The binder covered a surface formed mainly by two helices and their connecting loop on a TetR/AcrR family transcriptional regulator. Leucine, valine and phenylalanine side chains made a hydrophobic strip there, bordered by acidic residues and arginines. The 67-residue minibinder laid its first helix along this strip, with its fourth helix at one edge.

Target sequence: MTADNTEASVSVTPRRKPVQARSRERVNTILEHAAAIFHEIGVDSTSMSAIARQSDMSLASLYRYFPNKVAIVKAIAERHVESMETALRERLGEVSMVDAVDVLIDLFYEFYRTEPAYSAIWSGVEAMPELHELDLRELYNNARDLDARLSEEYPHIPDDRRWNACLMVPRSAGSVLRLAATLPEEQARPLVSELKCMVRAYLRELICQ

Starting binder: SRKTYKEAKYDAFIILAKKAYGEEAADLLRKQGNAKDARKELKKRADDGDQLAKNVLKLFDRFFDGD

Computed backbone of the complex, before any changes:
């Protein structure tokens, strides 16, 4: 999530900071309420009117922030992706890639299980072009960052193999983790454990070129 | 200097706790410095009736289960 990013807003008020802070608070409120409703009854069943009522605002006021439900879904999805990955890249750059993988897998697993609306929003990714585009953009952004880190840490890995690994591993792990997050804990934990084994084995093979 | 696996996992838990329960949870965990001390403090506060600590402790035990 980019909670600390200042929204670029065209404001009629003379003070940018109070307007931006109040606007950010209103946006946060809308997204929290929308996420709760999406979690409860699904995206398809949720109306803009329901979100406005829950957010204690008029429908017209809600439309000033978001032109439609898809824009709200996209904003929530952007927050799911950005703040967690950015924080982890900065923090986990201080750890070997092999150790970072296990921590990242555990973190994303718990994130998917604990975030309101995650399953409701991302289950429709192929049906929402905006979510599909966001998913691919973030995959490639993350792959570029991982590629740079691997090239510094293991300069001997061929460029094409390294690049494909940086695309394939996060895509594959994400798919397994999304499934695991829908399962009872007793079923999910062995699956996550196998994912770690698979990713570690692949990374070791790649590193030992 | 590079972090150990345990240090990295604790830093990841702080991020998770912040997302789930807010900055107050994150600040509490930062004060403890490591997972072992954090669990002791969370348990102490949870036993004293602190609802935030009860919530964070449940999340902690799931995240560190198998460690």
């Amino acid at each position: 999530m980019t909670a600390d990013n200042t929204e670029a807003s065209v404001s009629v008020t003379p003070r940018r900071k109070p307007v931006q802070a109040r606007s950010r608070e209103r946006v946060n409120t809308i997204l929290e309420h929308a996420a709760a409703i999406f979690h409860e009854i699904g995206v398809d069943s949720t109306s803009m009117s329901a979100i406005a009522r829950q957010s204690d605002m008029s429908l017209a006021s809600l439309y000033r922030y978001f032109p439609n439900k898809v824009a709200i879904v996209k904003a929530i999805a952007e927050r799911h992706v950005e703040s967690m990955e950015t924080a982890l890249r900065e923090r986990l750059g201080e750890v070997s890639m092999v150790d970072a993988v296990d921590v990242l897998i555990d973190l994303f697993y718990e994130f998917y299980r604990t975030e309101p609306a995650y399953s409701a929003i991302w289950s429709g990714v192929e049906a929402m072009p905006e979510l599909h585009e966001l998913d691919l953009r973030e995959l490639y952004n993350n792959a570029r960052d991982l590629d740079a880190r691997l090239s510094e840490e293991y300069p001997h890995i061929p460029d094409d193999r390294r690049w494909n690994a940086c695309l394939m591993v996060p895509r594959s792990a994400g798919s397994v983790l999304r499934l695991a997050a829908t399962l009872p804990e007793e079923q999910a934990r062995p699956l996550v454990s196998e994912l770690k084994c698979m990713v570690r084995a692949y990374l070791r093979e790649l590193i030992c070129q | 200097s590079r972090k150990t696996y345990k240090e990295a996992k604790y830093d990841a838990f702080i991020i998770l706790a912040k997302k789930a329960y807010g900055e107050e949870a994150a600040d509490l965990l930062r004060k403890q410095g490591n997972a072992k001390d954090a669990r002791k403090e969370l348990k102490k506060r949870a036993d004293d009736g602190d609802q935030l600590a009860k919530n964070v402790l449940k999340l902690f035990d799931r995240f560190f289960d198998g460690d």

All structures and effects on binding were computed from predicted models of the interface, not measured. Each round mutated the parent sequence, meaning the best design up to that point.

## Round 1: Ala12

Ala12, on the binder's first helix, rested against target Leu107 and was mutated to Tyr. The variant was predicted to bind more weakly and was dropped. It could not be placed reliably on the target, perhaps because the ring needed more room than the site offered.

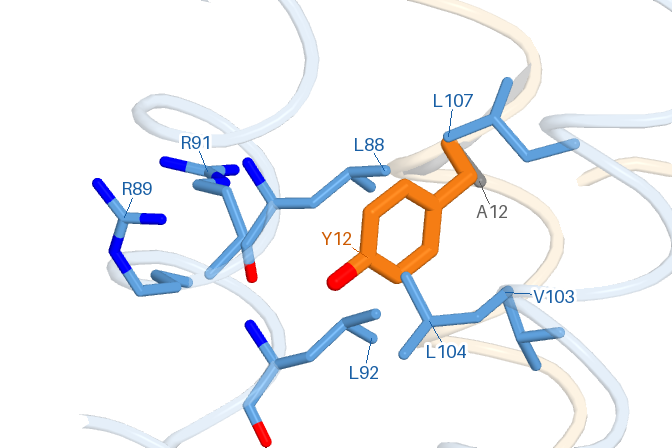
Ala12 to Tyr, overlaid on the parent's pose near target Val103 and Leu107, with the old side chain gray, the new one orange and target residues blue. Each close-up shows one of several predicted models, with close polar atoms joined by dashes; the description keeps to bonds found in a majority of the models.

## Round 2: Asp65

Asp65, in the binder's C-terminal tail, formed a salt bridge with target Arg189. With Asp65 to Ala, the modelled interaction got stronger, and the mutation was kept. Alanine only grazed Arg189, so the contacts did not explain the gain.

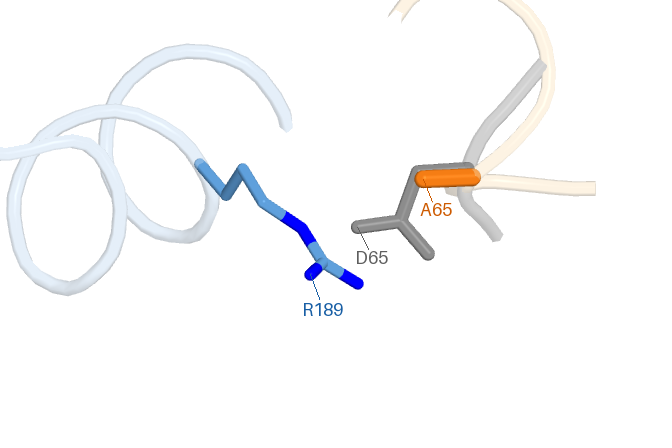
Asp65 to Ala beside target Arg189.

## Round 3: Ala65

Ala65 to Tyr put a large ring where the binder had lightly brushed target Arg189. This was predicted to be very damaging, and alanine stayed. No dependable binding mode emerged, leaving the cause uncertain, though the position may have preferred a small side chain.

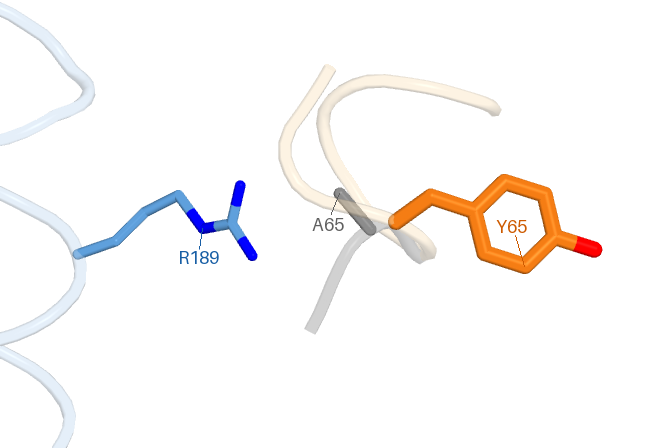
Ala65 to Tyr, overlaid on the parent's pose near target Arg189.

## Round 4: Leu16 and Phe63

Leu16 to Tyr, in the first helix, came with Phe63 to Asn, in the fourth. Both original residues touched target Glu110, and Phe63 also met target Asp106. The pair was expected to reduce affinity and was discarded. The binder's placement became uncertain; crowding by tyrosine or loss of the phenylalanine's packing could have been responsible.

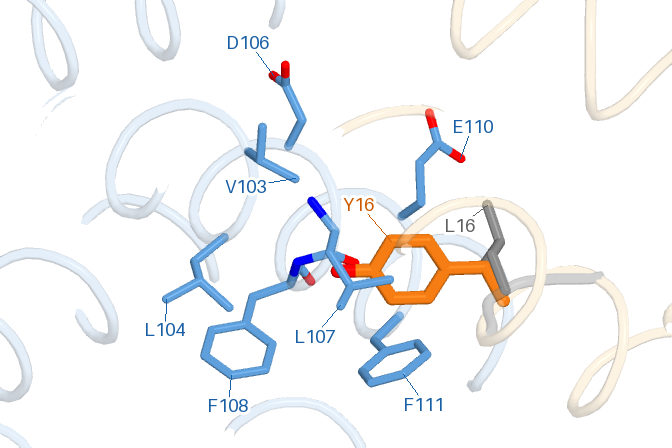
Leu16 to Tyr, overlaid on the parent's pose near target Leu107, Glu110 and Phe111.

## Round 5: Ala12

Ala12 to Leu enlarged the binder's methyl group facing target Leu107. The result was a much poorer predicted binder, so alanine remained. As with tyrosine, no convincing complex was found, suggesting that size mattered more here than added hydrophobicity.

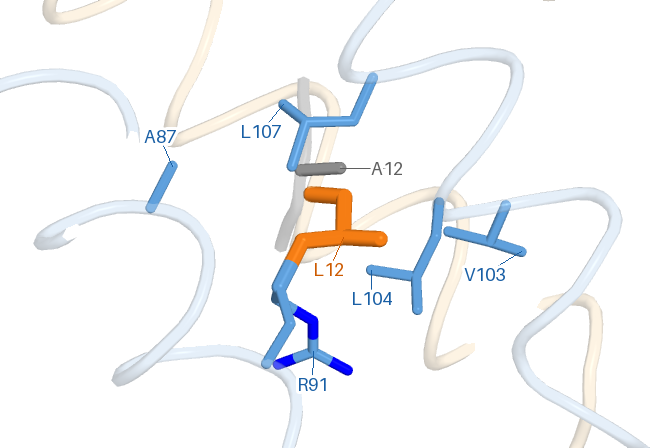
Ala12 to Leu near target Val103, Leu104 and Leu107.

## Round 6: Arg30

Arg30, on the binder's second helix, sat close to another positive charge, target Arg91. Arg30 to Asp was expected to enhance affinity greatly and entered the parent sequence. The aspartate formed a salt bridge with Arg91, probably turning repulsion into attraction. Binder Ile14 also settled against Arg91, and binder Ile15 reached target Leu88 and Leu92, although binder Lys3 lost its packing against target Glu94.

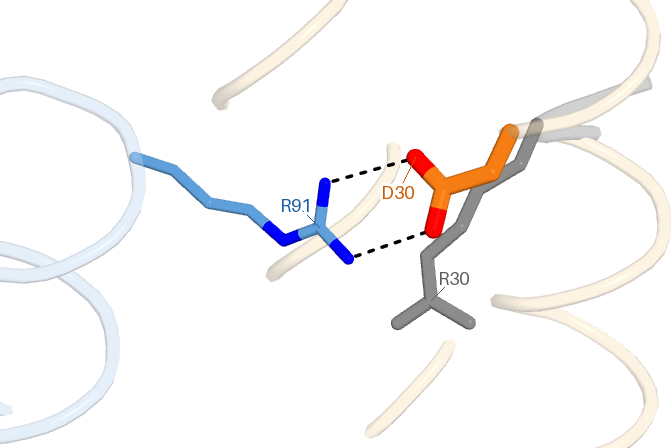
Arg30 to Asp beside target Arg91.

## Round 7: Tyr5 and Ala12

Two first-helix mutations were combined, Tyr5 to Arg and Ala12 to Leu. The tyrosine had covered target Asp99 and Val103, and the alanine target Leu107. The modelled interaction got far weaker, and neither was kept.

Arg5 still touched Asp99 and paired with target Asp102, while binder Lys9 met Val103. Leu12 reached target Leu92, Val103, Leu104 and Leu107, but binder Ile15 lost Leu92 and Leu107. Leucine may have displaced its neighbor, consistent with round 5, though Arg5 could have contributed.

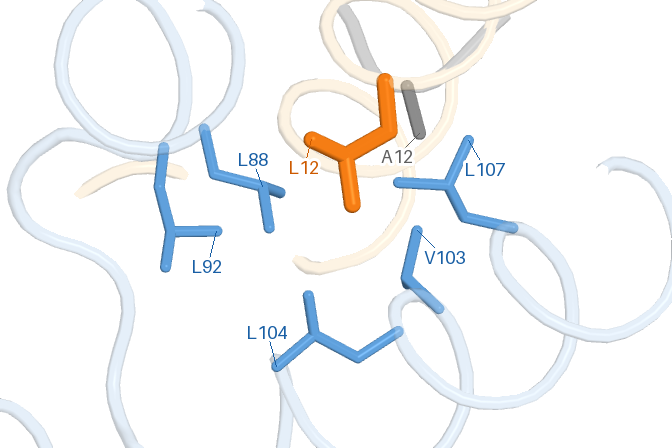
Ala12 to Leu among target Leu92, Val103, Leu104 and Leu107.

## Round 8: Lys19 and Gln51

Lys19 to Phe was paired with Gln51 to Glu. Lys19, on the first helix, hydrogen-bonded to target Ser83 and lay against target Met84 and Phe111; Gln51, on the fourth, had no lasting target contact. The variant was predicted to bind more tightly, and both mutations were carried forward.

Phe19 touched the same residues without the hydrogen bond, and Glu51 stayed off the interface. Binder Leu16 gained contact with Phe111, and binder Arg62 lost its close charge repulsion with target Arg189. The ring plausibly suited this largely nonpolar patch, but neither mutation could be credited alone.

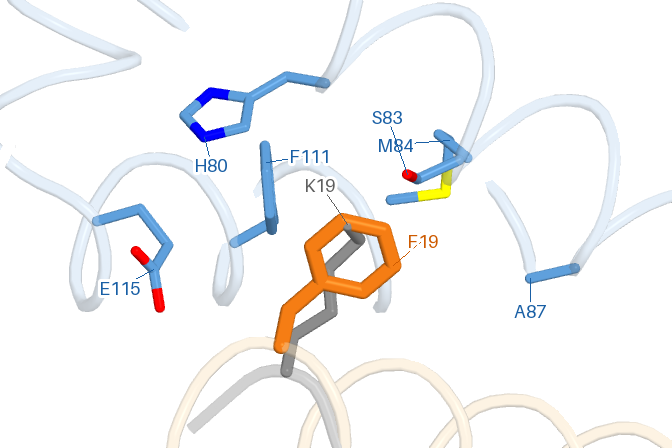
Lys19 to Phe near target Ser83, Met84 and Phe111.

## Round 9: Ile14 and Arg62

This round combined Ile14 to Glu with Arg62 to Phe. Ile14 leaned on target Arg91. Arg62, on the fourth helix, formed a salt bridge with target Glu110, lay near target Arg113 and made a backbone hydrogen bond to target Arg189. The variant was predicted to bind far more weakly and was set aside.

Glu14 gained a salt bridge with Arg91. Phe62 kept the hydrogen bond and touched target Arg113 and Glu185 but left Glu110, while binder Tyr5 lost target Asp99. The new contacts apparently did not repay the losses, and either mutation could have been the cause.

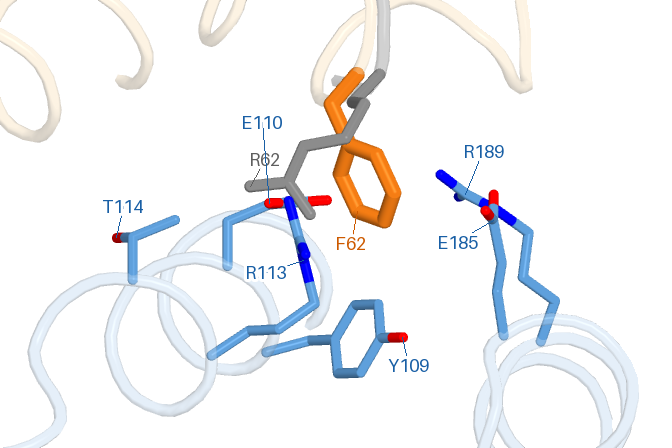
Arg62 to Phe near target Glu110, Arg113, Glu185 and Arg189.

## Round 10: Phe19

Phe19 to Ser removed the ring lying against target Ser83, Met84 and Phe111. The mutation was predicted to be tolerated, with no clear gain, so phenylalanine stayed. Serine touched only Phe111. The ring's wider contacts therefore seemed dispensable, a caution against assigning it the gain in round 8.

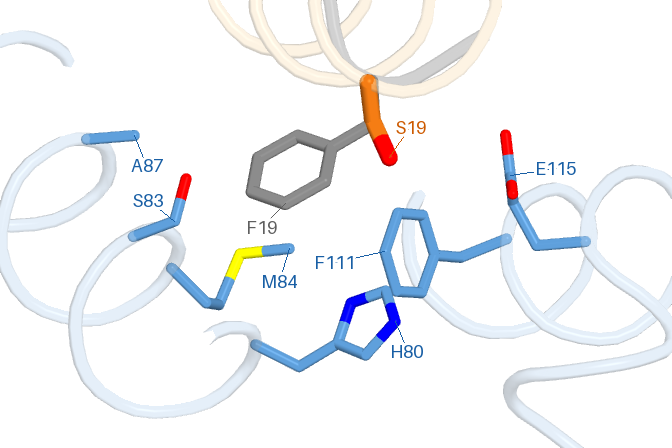
Phe19 to Ser near target Ser83, Met84 and Phe111.

## Round 11: Ile15

Binder Ile15 nestled among target Met84, Ala87, Leu88, Arg91, Leu92 and Leu107. Ile15 to Lys was expected to reduce affinity sharply and was rejected. The binder had no reliable placement, probably because burying a positive charge among hydrophobic residues, beside an arginine, was costly.

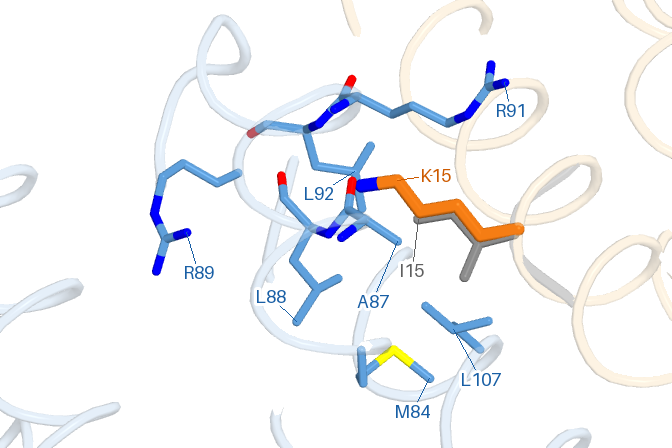
Ile15 to Lys, overlaid on the parent's pose near target Leu88, Arg91 and Leu107.

## Round 12: Ala8

Ala8 to Asp changed a first-helix residue that touched target Val95. It gave a poorer predicted binder and was not kept. Aspartate contacted target Val95 and Val103, neither of which could satisfy a carboxylate. That mismatch may have disturbed its neighbors: binder Lys3 lost its backbone hydrogen bond with target Glu94, and binder Tyr5 lost target Asp99.

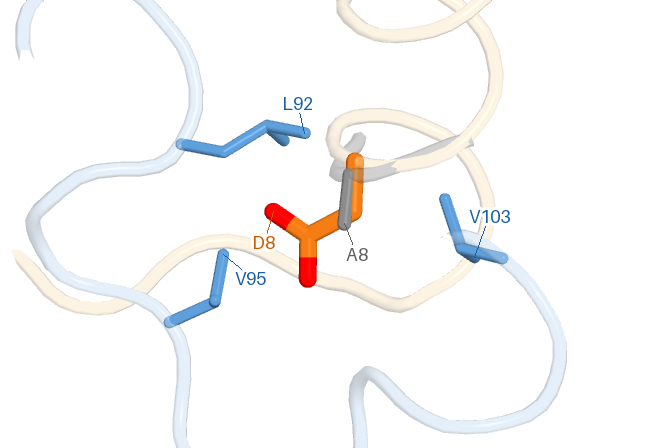
Ala8 to Asp near target Leu92, Val95 and Val103.

## Round 13: Lys31

Lys31, on the binder's second helix, had no persistent partner on the target. Lys31 to Ser left predicted binding essentially unchanged, and the parent sequence stood. Serine found no partner either, which likely explained the indifference, although binder Leu59 now touched target Thr114.

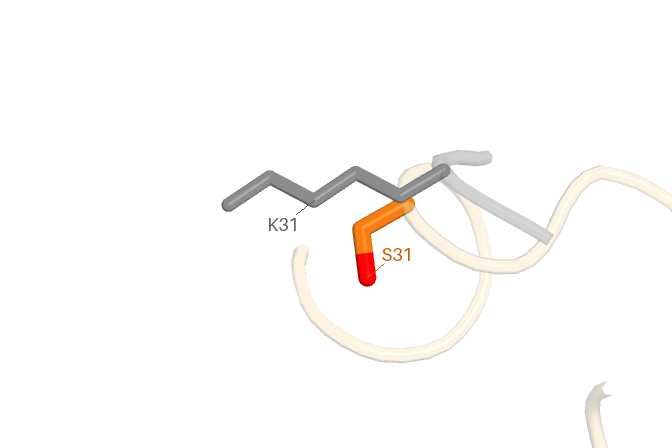
Lys31 to Ser, with no target residue close enough to draw.

## Round 14: Ile15

Ile15 to Leu moved the branch point of the side chain seated among target Met84, Ala87, Leu88, Arg91, Leu92 and Leu107. The modelled interaction got weaker, so isoleucine was retained. Leucine held only Ala87 and Leu88, suggesting that this pocket selected for shape as well as hydrophobicity.

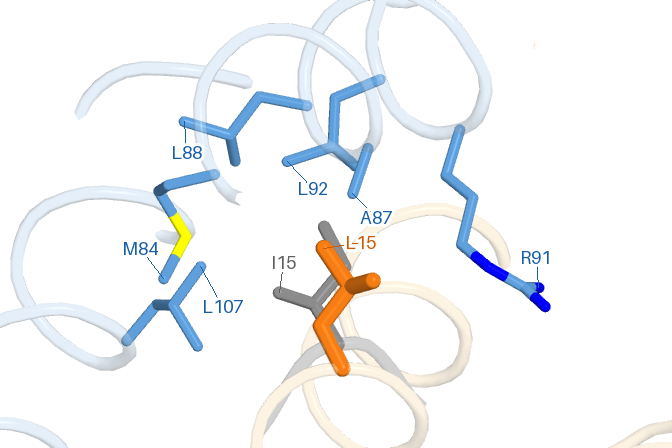
Ile15 to Leu near target Met84, Ala87, Leu88 and Leu107.

## Round 15: Ala12 and Arg62

Ala12 to Leu was tried with Arg62 to Lys. The alanine faced target Leu107, while the arginine engaged target Glu110 and Arg189 near Arg113. Together they were predicted to be severely damaging and were dropped.

Lys62 made only a glancing contact with Glu110. Leu12 again wedged among target Leu92, Val103, Leu104 and Leu107 as binder Ile15 lost Leu92 and Leu107. Given round 5, leucine was the likelier cause.

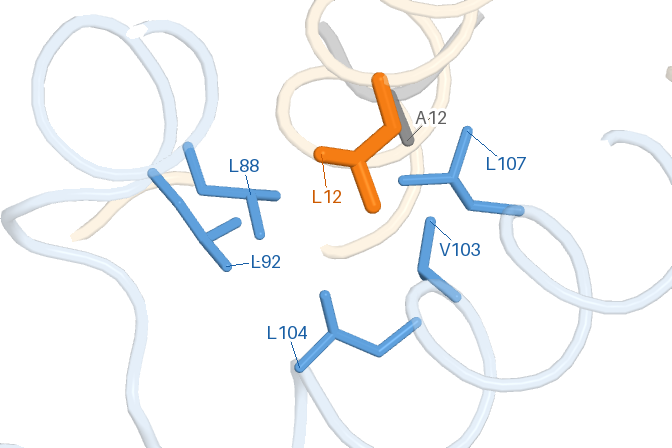
Ala12 to Leu among target Leu88, Leu92, Val103 and Leu107.

## Round 16: Arg62

Arg62 to Lys, on its own, altered the binder residue that formed a salt bridge with target Glu110 and a backbone hydrogen bond to target Arg189. Predicted affinity stayed about the same, and arginine remained. Lysine kept only the hydrogen bond, implying that the salt bridge added little and that leucine drove the loss in round 15.

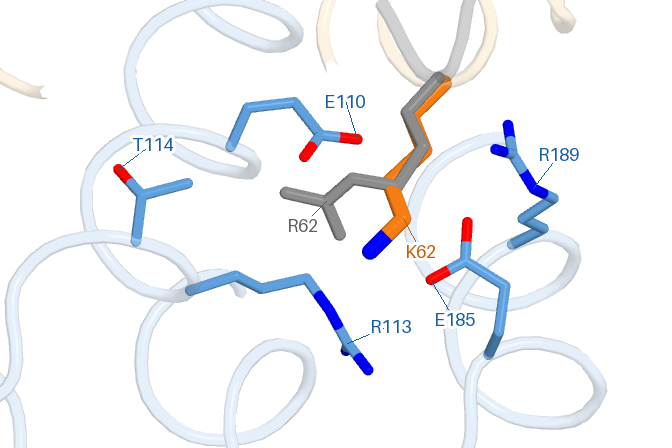
Arg62 to Lys near target Glu110, Arg113 and Arg189.

## What the predictions favored

The best design came from round 8 and was a far better predicted binder than the start, with a confidently modelled interface. It carried Lys19 to Phe, Arg30 to Asp, Gln51 to Glu and Asp65 to Ala.

Final binder: SRKTYKEAKYDAFIILAKFAYGEEAADLLDKQGNAKDARKELKKRADDGDELAKNVLKLFDRFFAGD

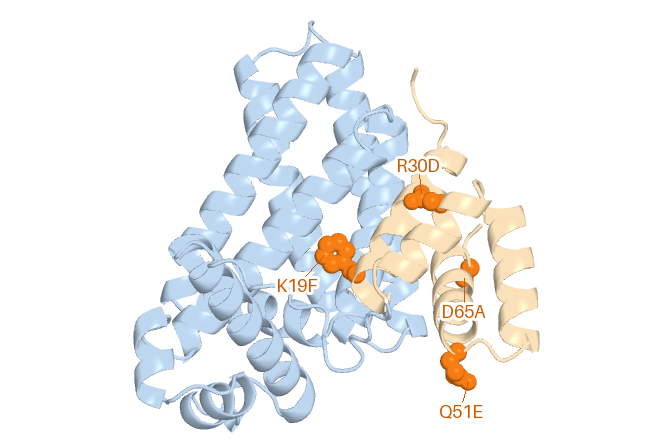
The final complex, with the target pale blue, the binder pale orange and side chains that differ from the start as orange spheres.

The predictions favored a first helix fitted closely to the target's hydrophobic strip. Binder position 15 did best with isoleucine, against both leucine and lysine. Beside it, alanine was preferred to bulk at position 12 and to a negative charge at position 8. At the rim, the clearest preference was for an acidic residue at binder position 30, opposite target Arg91.

Binder position 65 favored alanine over aspartate or tyrosine. Binder Tyr5, Ile14, Leu16 and Phe63 seemed worth preserving as packing residues, though they were changed only in double mutants. Serine was tolerated at 19 and 31, and lysine at 62. Above all, the predictions favored keeping charge and excess bulk out of the hydrophobic center, and avoiding a positive charge facing target Arg91.